# Mutating an antibody Fv against a Bacteroides DUF4248 protein

Our target is a DUF4248 domain-containing protein from Bacteroides.

Target sequence: MKEVNFDWLLQGCHPLSEVAQAYFPCMHNSSAVRSFRKHVKEIVDLYAGLLEVGYTDQITILTPLQIAVLIRHLGLPNQARREMEQ

Starting antibody Fv: VH: EVQLVQSGAEVKKPGESLKISCKGSGYDFTTLIIGWVRQMPGKGLEWMGDILFLASLTTYSEKFKVQVTISADKSISTAYLQWSSLKASDTAMYYCAREENSDPGGYGWRMAYWGQGTLVTVSS VL: DIVMTQTPLSLSVTPGQPASISCRSSQSLLHINGNNVLHWYLQKPGQSPQLLIYKASNRASGVPDRFSGSGSGTDFTLKISRVEAEDVGVYYCSQSLSTRWTFGQGTKVEIK

This is the structural model for those sequences.
Amino acid sequence: MKEVNFDWLLQGCHPLSEVAQAYFPCMHNSSAVRSFRKHVKEIVDLYAGLLEVGYTDQITILTPLQIAVLIRHLGLPNQARREMEQ
Amino acid sequence: EVQLVQSGAEVKKPGESLKISCKGSGYDFTTLIIGWVRQMPGKGLEWMGDILFLASLTTYSEKFKVQVTISADKSISTAYLQWSSLKASDTAMYYCAREENSDPGGYGWRMAYWGQGTLVTVSS
Amino acid sequence: DIVMTQTPLSLSVTPGQPASISCRSSQSLLHINGNNVLHWYLQKPGQSPQLLIYKASNRASGVPDRFSGSGSGTDFTLKISRVEAEDVGVYYCSQSLSTRWTFGQGTKVEIK
Repeated sequence: MKEVNFDWLLQGCHPLSEVAQAYFPCMHNSSAVRSFRKHVKEIVDLYAGLLEVGYTDQITILTPLQIAVLIRHLGLPNQARREMEQ
Repeated sequence: EVQLVQSGAEVKKPGESLKISCKGSGYDFTTLIIGWVRQMPGKGLEWMGDILFLASLTTYSEKFKVQVTISADKSISTAYLQWSSLKASDTAMYYCAREENSDPGGYGWRMAYWGQGTLVTVSS
Repeated sequence: DIVMTQTPLSLSVTPGQPASISCRSSQSLLHINGNNVLHWYLQKPGQSPQLLIYKASNRASGVPDRFSGSGSGTDFTLKISRVEAEDVGVYYCSQSLSTRWTFGQGTKVEIK
């Protein structure tokens, strides 16, 4: 399987839709965003951690600290996707 | 191969400060999370907290969050555990470990790689 | 914090015989993704702990088949089908469902 490089997650702020597509690839950004917000809420410690660093259900841009919380709980997108497929 | 090498044993007196280290090699530091575990003499393991190097994001056990400081210097792949004022009750073995969640099958962080331990002795 | 309780706390086993260690958590360790976020570690005398079983039933790399883990929710078991001399040490269960991890008290396994 060809690995996709996710080094861009480690620098700067990113549109939530971009991060959502990395974790939950879909044909449409709206579907990826919906999956992202649903799964984040379902993982209680992740959601709580994101709220502590300024995440809300309404934000559209993720900060580096919010992305670090995501990586802490999910790993990089390649890792999370492999785990979900099995 | 992932390796974690801890600083050497310490003998201290109550009231002294101390900073012990855990240097990692053989890993991608961008997803590196190092946890600290205490083992008091003759006792079990206690998770103290961890740090994600990427953003210096720390999580502490409630018991330890005011007693120690966890930090990192990612330029040298090193995590630290630090006391400002040691007590005799801090006498213990301290381990660092790399927390991993890179396998198939979803969420399940665990300590896959462990350092050799740092014995800290605090005696009056 | 999630409390982890191991039984027995000490176990003396004749070589070649099976051993079984129980771990109970104060709340379910079943994650929404279907994984039980419960792990087993072995600390051999004079050594650092080592990962033995992760996510209740998966053997870590290099761990012999005689070790197996089972259970779900709040009740978990580590089994050693035939205890060997190199298996002596203290076994710990641990949960990481919470970001504030906890360990069981440990079960010391000795050879009779």

Every structure and binding effect here, however believable, is computed rather than measured.

## 1. Heavy G105L

We begin in CDR-H3, numbering each chain sequentially. Heavy Gly105, whose backbone hydrogen-bonds to that of target Glu83, becomes leucine.

This is predicted to improve binding, so the mutant becomes our working design. The pose shifts, and the leucine lies against target Tyr23 and Phe24. Covering those aromatic rings probably outweighs losing the hydrogen bond and another from heavy Trp109 to target Arg72.

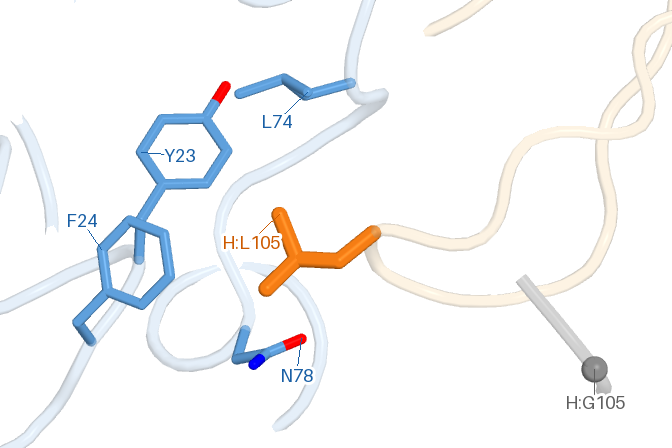
Heavy G105L (old side chain gray, new orange) near target Tyr23, Phe24, Leu74 and Asn78 (blue), with the old binder laid onto the new pose. Here and below, any dashes link polar atoms that lie close in one sampled model; some don't hold up in repeat predictions, and the text doesn't count them.

## 2. Heavy E99D

In the same loop, heavy Glu99 forms a salt bridge with target Arg72. What if we shorten it to aspartate?

The mutation is predicted to be harmless, but without a gain we leave it behind. Aspartate makes no lasting contact, suggesting that this bridge contributes little.

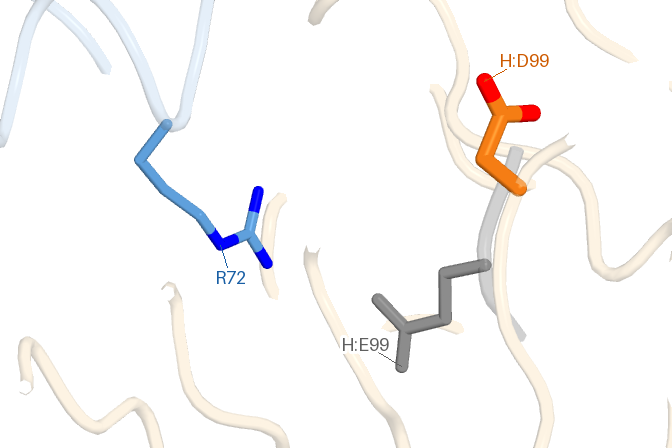
Heavy E99D beside target Arg72.

## 3. Heavy A55E

Over in CDR-H2, heavy Ala55 only grazes target Ala68. We make it glutamate.

The modelled interaction gets much stronger, and we keep the mutation. Glutamate rests along target Pro64, Leu65 and Ala68, an uncharged stretch of helix, so its reach may matter more than its charge. The pose also shifts, bringing heavy Thr30 against target Leu10 and heavy Leu54 against target Ala68.

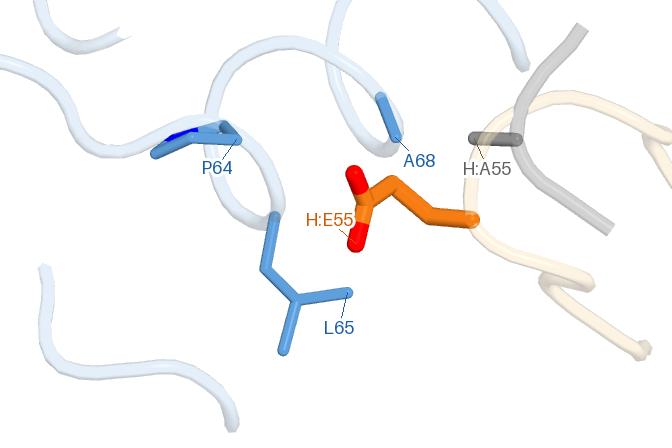
Heavy A55E with target Pro64, Leu65 and Ala68.

## 4. Heavy T30F

Now take heavy Thr30, in CDR-H1, and offer its neighbour, target Leu10, a phenylalanine.

This mutant is a poorer predicted binder. The ring meets the same leucine and finds no further partner, so the extra bulk may simply be awkward to house.

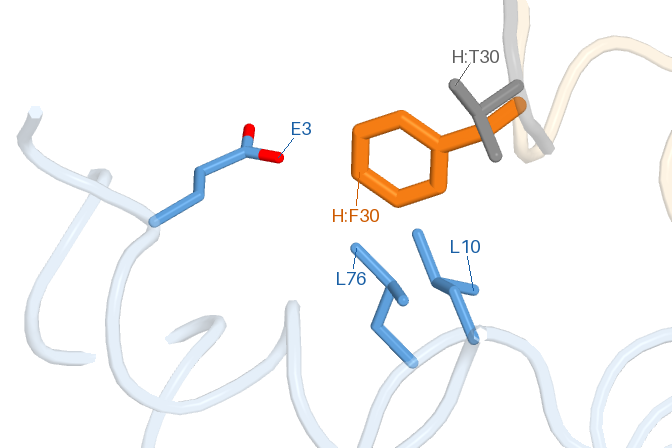
Heavy T30F with target Glu3, Leu10 and Leu76.

## 5. Heavy E55W

Back in CDR-H2, heavy Glu55 spans target Pro64, Leu65 and Ala68. We try tryptophan.

That is predicted to impair binding severely, so glutamate stays. Of those contacts, only target Pro64 remains. A broad, rigid ring apparently cannot follow the helix as a flexible side chain can.

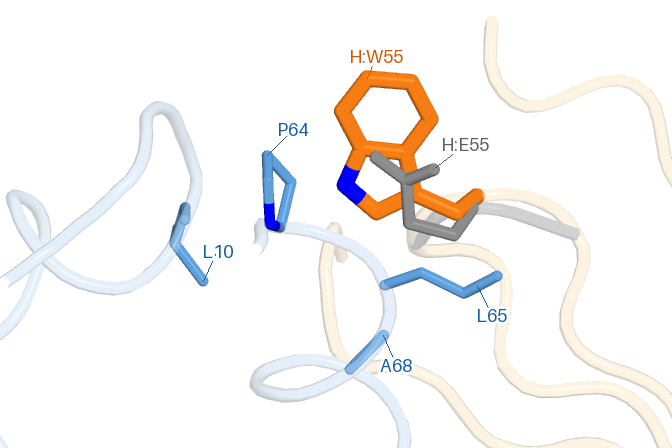
Heavy E55W with target Leu10, Pro64, Leu65 and Ala68.

## 6. Heavy G106E

Heavy Gly106, in CDR-H3, shares a backbone-to-backbone hydrogen bond with target Leu74. Suppose it becomes glutamate.

The modelled interaction gets weaker. The bond disappears, and glutamate merely brushes target Arg82. Despite some added packing elsewhere, the loop seems to need glycine for its close backbone approach.

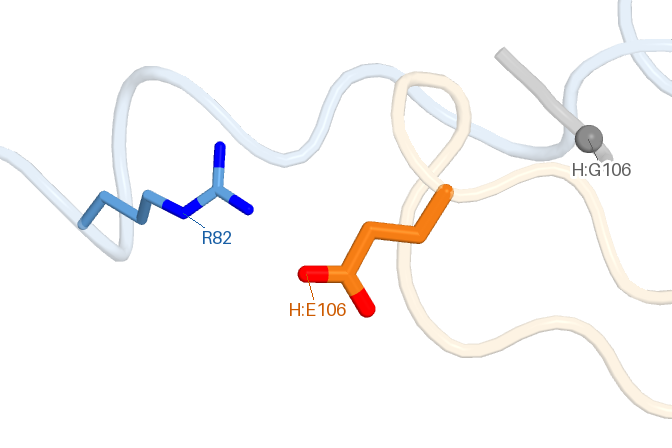
Heavy G106E near target Arg82, with the old binder laid onto the new pose.

## 7. Heavy E99Y and E100V

Here two CDR-H3 glutamates change together. Heavy Glu99, by now only skimming target Arg72, becomes tyrosine, and heavy Glu100, which has no stable partner, becomes valine.

The pair is predicted to be helpful, and both join the working design. Tyrosine lies against target Arg72 and valine against target Glu83, while heavy Ile33 and Trp109 regain contacts with that arginine. Aromatic rings suit arginine's flat end, and removing an acid near target Glu83 may ease repulsion, but we cannot divide the credit.

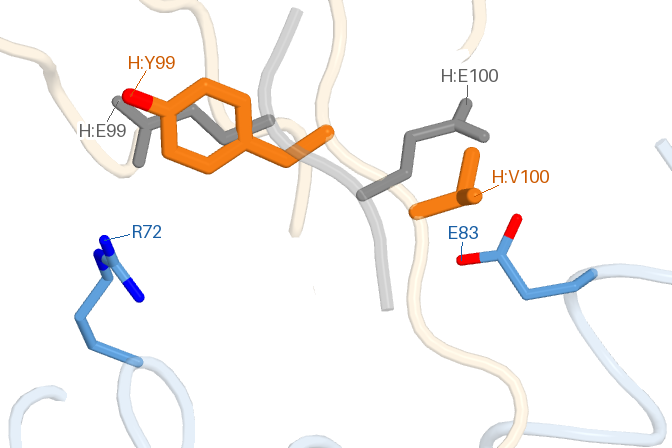
Heavy E99Y and E100V with target Arg72 and Glu83.

## 8. Heavy L54F

In CDR-H2, heavy Leu54 touches target Leu10 and Ala68. We enlarge it to phenylalanine.

Predicted binding hardly moves, so we retain leucine. The ring keeps both partners and adds target Pro64, Ile67 and Ile71, but heavy Gly106 loses its backbone hydrogen bond. Perhaps gain and loss cancel.

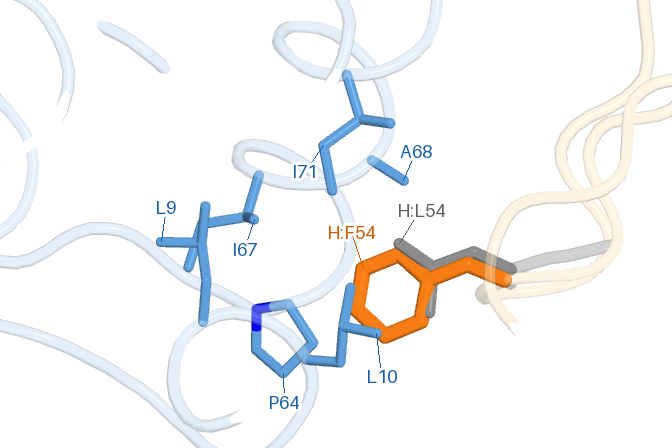
Heavy L54F among target Leu9, Leu10, Pro64, Ile67, Ala68 and Ile71.

## 9. Heavy Y107G and light L97Y

Heavy Tyr107, in CDR-H3, leans on target Ile43 and His73 and hydrogen-bonds to the histidine. We cut it to glycine, while light Leu97, grazing target Asp45 from CDR-L3, becomes tyrosine.

Together they are predicted to be harmless, and the working design stands. Glycine loses the ring's contacts, and the new tyrosine still only grazes target Asp45. The heavy-chain ring may matter less than its contacts suggest.

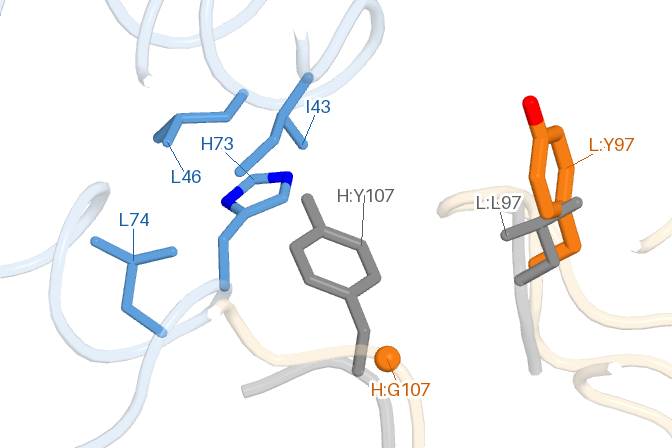
Heavy Y107G and light L97Y with target Ile43, Leu46, His73 and Leu74.

## 10. Heavy N101S

Next we put serine in place of heavy Asn101, a CDR-H3 residue in faint contact with target Leu74, Gln79 and Glu83.

We get a poorer predicted binder. Serine just brushes target Ala80, and such marginal contacts do not explain the loss.

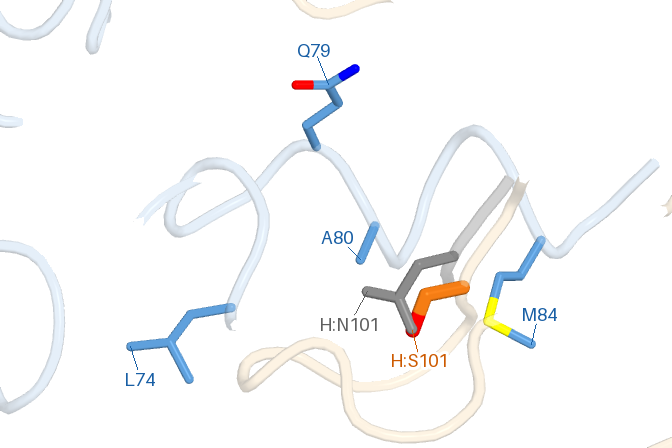
Heavy N101S with target Leu74, Gln79, Ala80 and Met84.

## 11. Heavy T31I and L52P

Heavy Thr31, in CDR-H1, touches target Leu10 and Leu76; heavy Leu52, in CDR-H2, touches target Ala68 and Arg72. They become isoleucine and proline, respectively.

This combination is predicted to be very harmful. No reliable bound arrangement emerges, so we have no contacts to read. Proline may distort CDR-H2, though either mutation could be responsible.

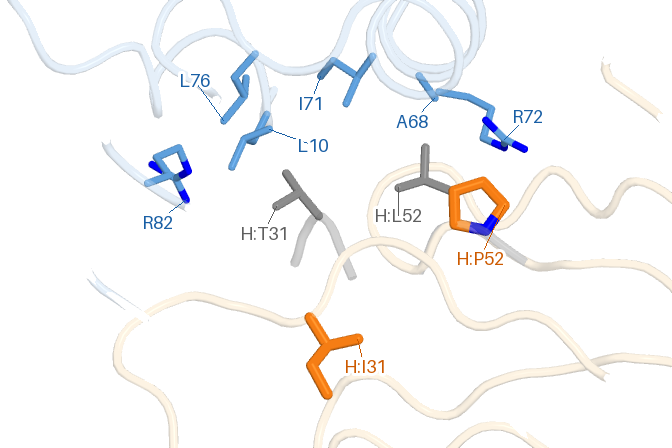
Heavy T31I and L52P, laid onto the earlier pose, with target Leu10, Ala68, Ile71, Arg72, Leu76 and Arg82.

## 12. Heavy I33D

Heavy Ile33, in CDR-H1, rests against target Arg72. What happens with an aspartate there?

The modelled interaction gets far weaker, and the antibody can no longer be placed with confidence. Heavy Asp50 already pairs with that arginine in the working design, so a second acid may crowd like charges while removing nonpolar support.

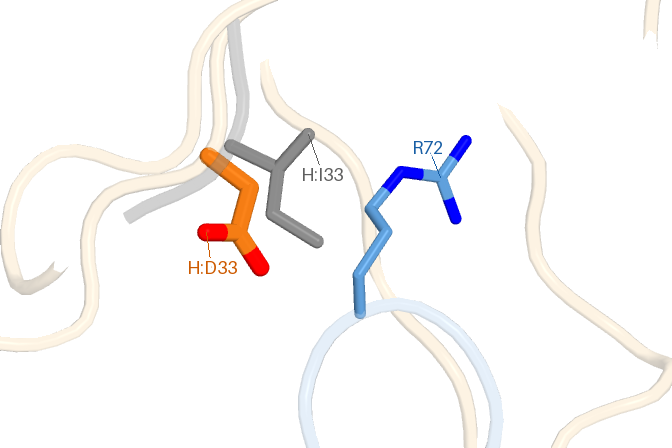
Heavy I33D, laid onto the earlier pose, beside target Arg72.

## 13. Heavy N101D and Y107W

Returning to CDR-H3, we turn the loosely engaged heavy Asn101 into aspartate, and heavy Tyr107, the partner of target Ile43 and His73, into tryptophan.

The pair is predicted to impair binding. Aspartate holds no contact, and tryptophan keeps target Ile43 but trades His73 for Leu74. Heavy Ile33 and Tyr99 also leave target Arg72. Mutant 10 makes us suspect the lost asparagine, without clearing the tryptophan.

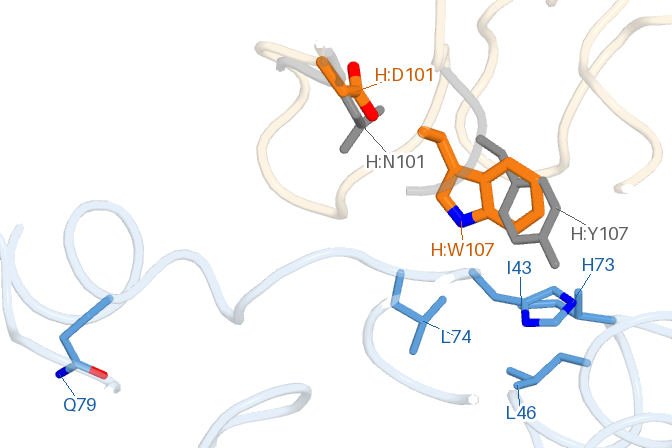
Heavy N101D and Y107W with target Ile43, Leu46, His73, Leu74 and Gln79.

## 14. Heavy R98T and Y107T

Now two CDR-H3 residues become threonine: heavy Arg98, which hydrogen-bonds to target Gln86, and heavy Tyr107, against target Ile43 and His73.

The modelled interaction is about as strong as before, and we adopt neither. The pose shifts, leaving both threonines without steady partners. New hydrogen bonds from light Ser98 and Thr99 to target Asp45 may compensate.

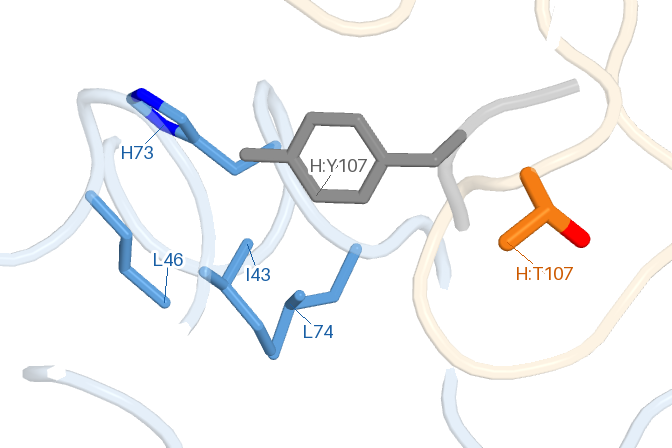
Heavy Y107T with target Ile43, Leu46, His73 and Leu74.

## 15. Heavy T31S and Y107G

We trim heavy Thr31, the CDR-H1 neighbour of target Leu10 and Leu76, to serine, and again remove the heavy Tyr107 ring from target Ile43 and His73.

This is an equally good predicted binder, or nearly so, and the working design stays. Serine faintly touches target Ile71 and Leu76, and glycine has no lasting partner. Packing gained elsewhere, including light Ile32 against target Ile43, may make up the difference.

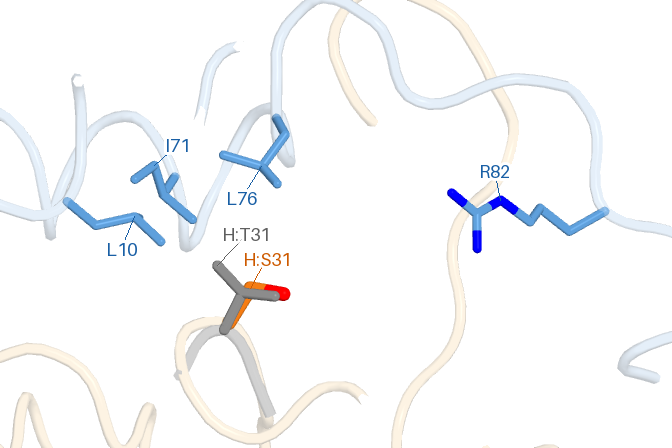
Heavy T31S with target Leu10, Ile71, Leu76 and Arg82.

## 16. Heavy Y99K and V100L

In CDR-H3, heavy Tyr99 meets target Arg72 and heavy Val100 meets target Glu83. We substitute lysine and leucine, respectively.

These mutations are predicted to be harmful. Leucine preserves valine's contact, but lysine puts a positive charge beside target Arg72, whose backbone loses its hydrogen bond with heavy Trp109. Repulsion is a likely cause, although we never see the lysine alone.

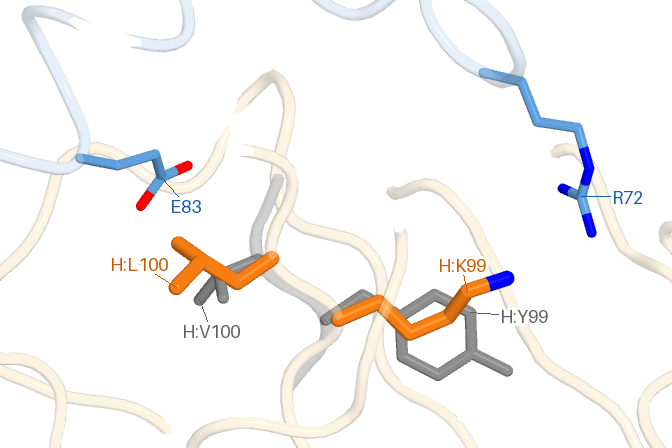
Heavy Y99K and V100L with target Arg72 and Glu83.

## 17. Heavy L54W

Let's revisit heavy Leu54, the CDR-H2 contact for target Leu10 and Ala68, this time with tryptophan.

The result is a far poorer predicted binder. Tryptophan holds only target Leu10, and neighbouring heavy Glu55 loses target Leu65. Since phenylalanine is tolerated, the double ring probably exceeds the available room.

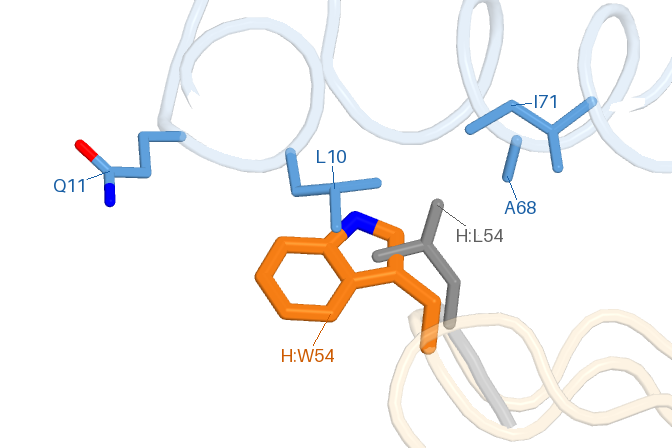
Heavy L54W with target Leu10, Gln11, Ala68 and Ile71.

## 18. Heavy G106I

Heavy Gly106 links the CDR-H3 backbone to that of target Leu74. We give it isoleucine's nonpolar side chain.

This is predicted to impair binding. The hydrogen bond goes, isoleucine finds no steady partner, and heavy Val100 and Tyr107 lose contacts too. With glutamate also unfavourable, the trouble is probably bulk or backbone shape.

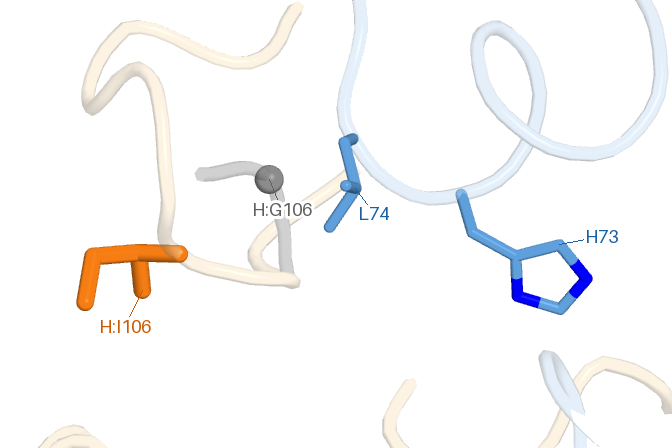
Heavy G106I with target His73 and Leu74.

## What this target wants from a binder

Our best design is mutant 7, a far better predicted binder than the start, with a confidently modelled interface. It carries heavy A55E, E99Y, E100V and G105L.

Final sequence: VH: EVQLVQSGAEVKKPGESLKISCKGSGYDFTTLIIGWVRQMPGKGLEWMGDILFLESLTTYSEKFKVQVTISADKSISTAYLQWSSLKASDTAMYYCARYVNSDPLGYGWRMAYWGQGTLVTVSS VL: DIVMTQTPLSLSVTPGQPASISCRSSQSLLHINGNNVLHWYLQKPGQSPQLLIYKASNRASGVPDRFSGSGSGTDFTLKISRVEAEDVGVYYCSQSLSTRWTFGQGTKVEIK

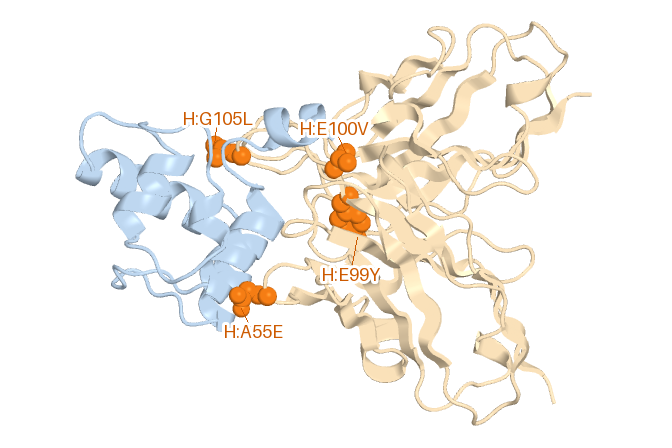
The whole final complex, target pale blue and binder pale orange, with side chains that differ from the start as orange spheres.

So what do the predictions favor? First, enclose target Arg72, with a salt bridge from heavy Asp50 and nonpolar or aromatic support from heavy Ile33, Leu52, Leu57, Tyr99 and Trp109. Second, fit the surface formed by target Leu10 and the helix around Ala68, using threonine at heavy 30, leucine or phenylalanine at heavy 54, and a flexible glutamate at heavy 55.

Third, keep CDR-H3 close: leucine at heavy 105 for target Tyr23 and Phe24, glycine at heavy 106 for the backbone hydrogen bond, valine at heavy 100 alongside the tyrosine at 99, and asparagine at heavy 101. Heavy Tyr107 appears able to shrink, at least in the combinations we have seen.

The predictions disfavor tryptophan at heavy 54 or 55, phenylalanine at heavy 30, an acid at heavy 33 and bulk at heavy 106. With less certainty, because each comes paired with another mutation, they also argue against proline at heavy 52 and a positive charge at heavy 99.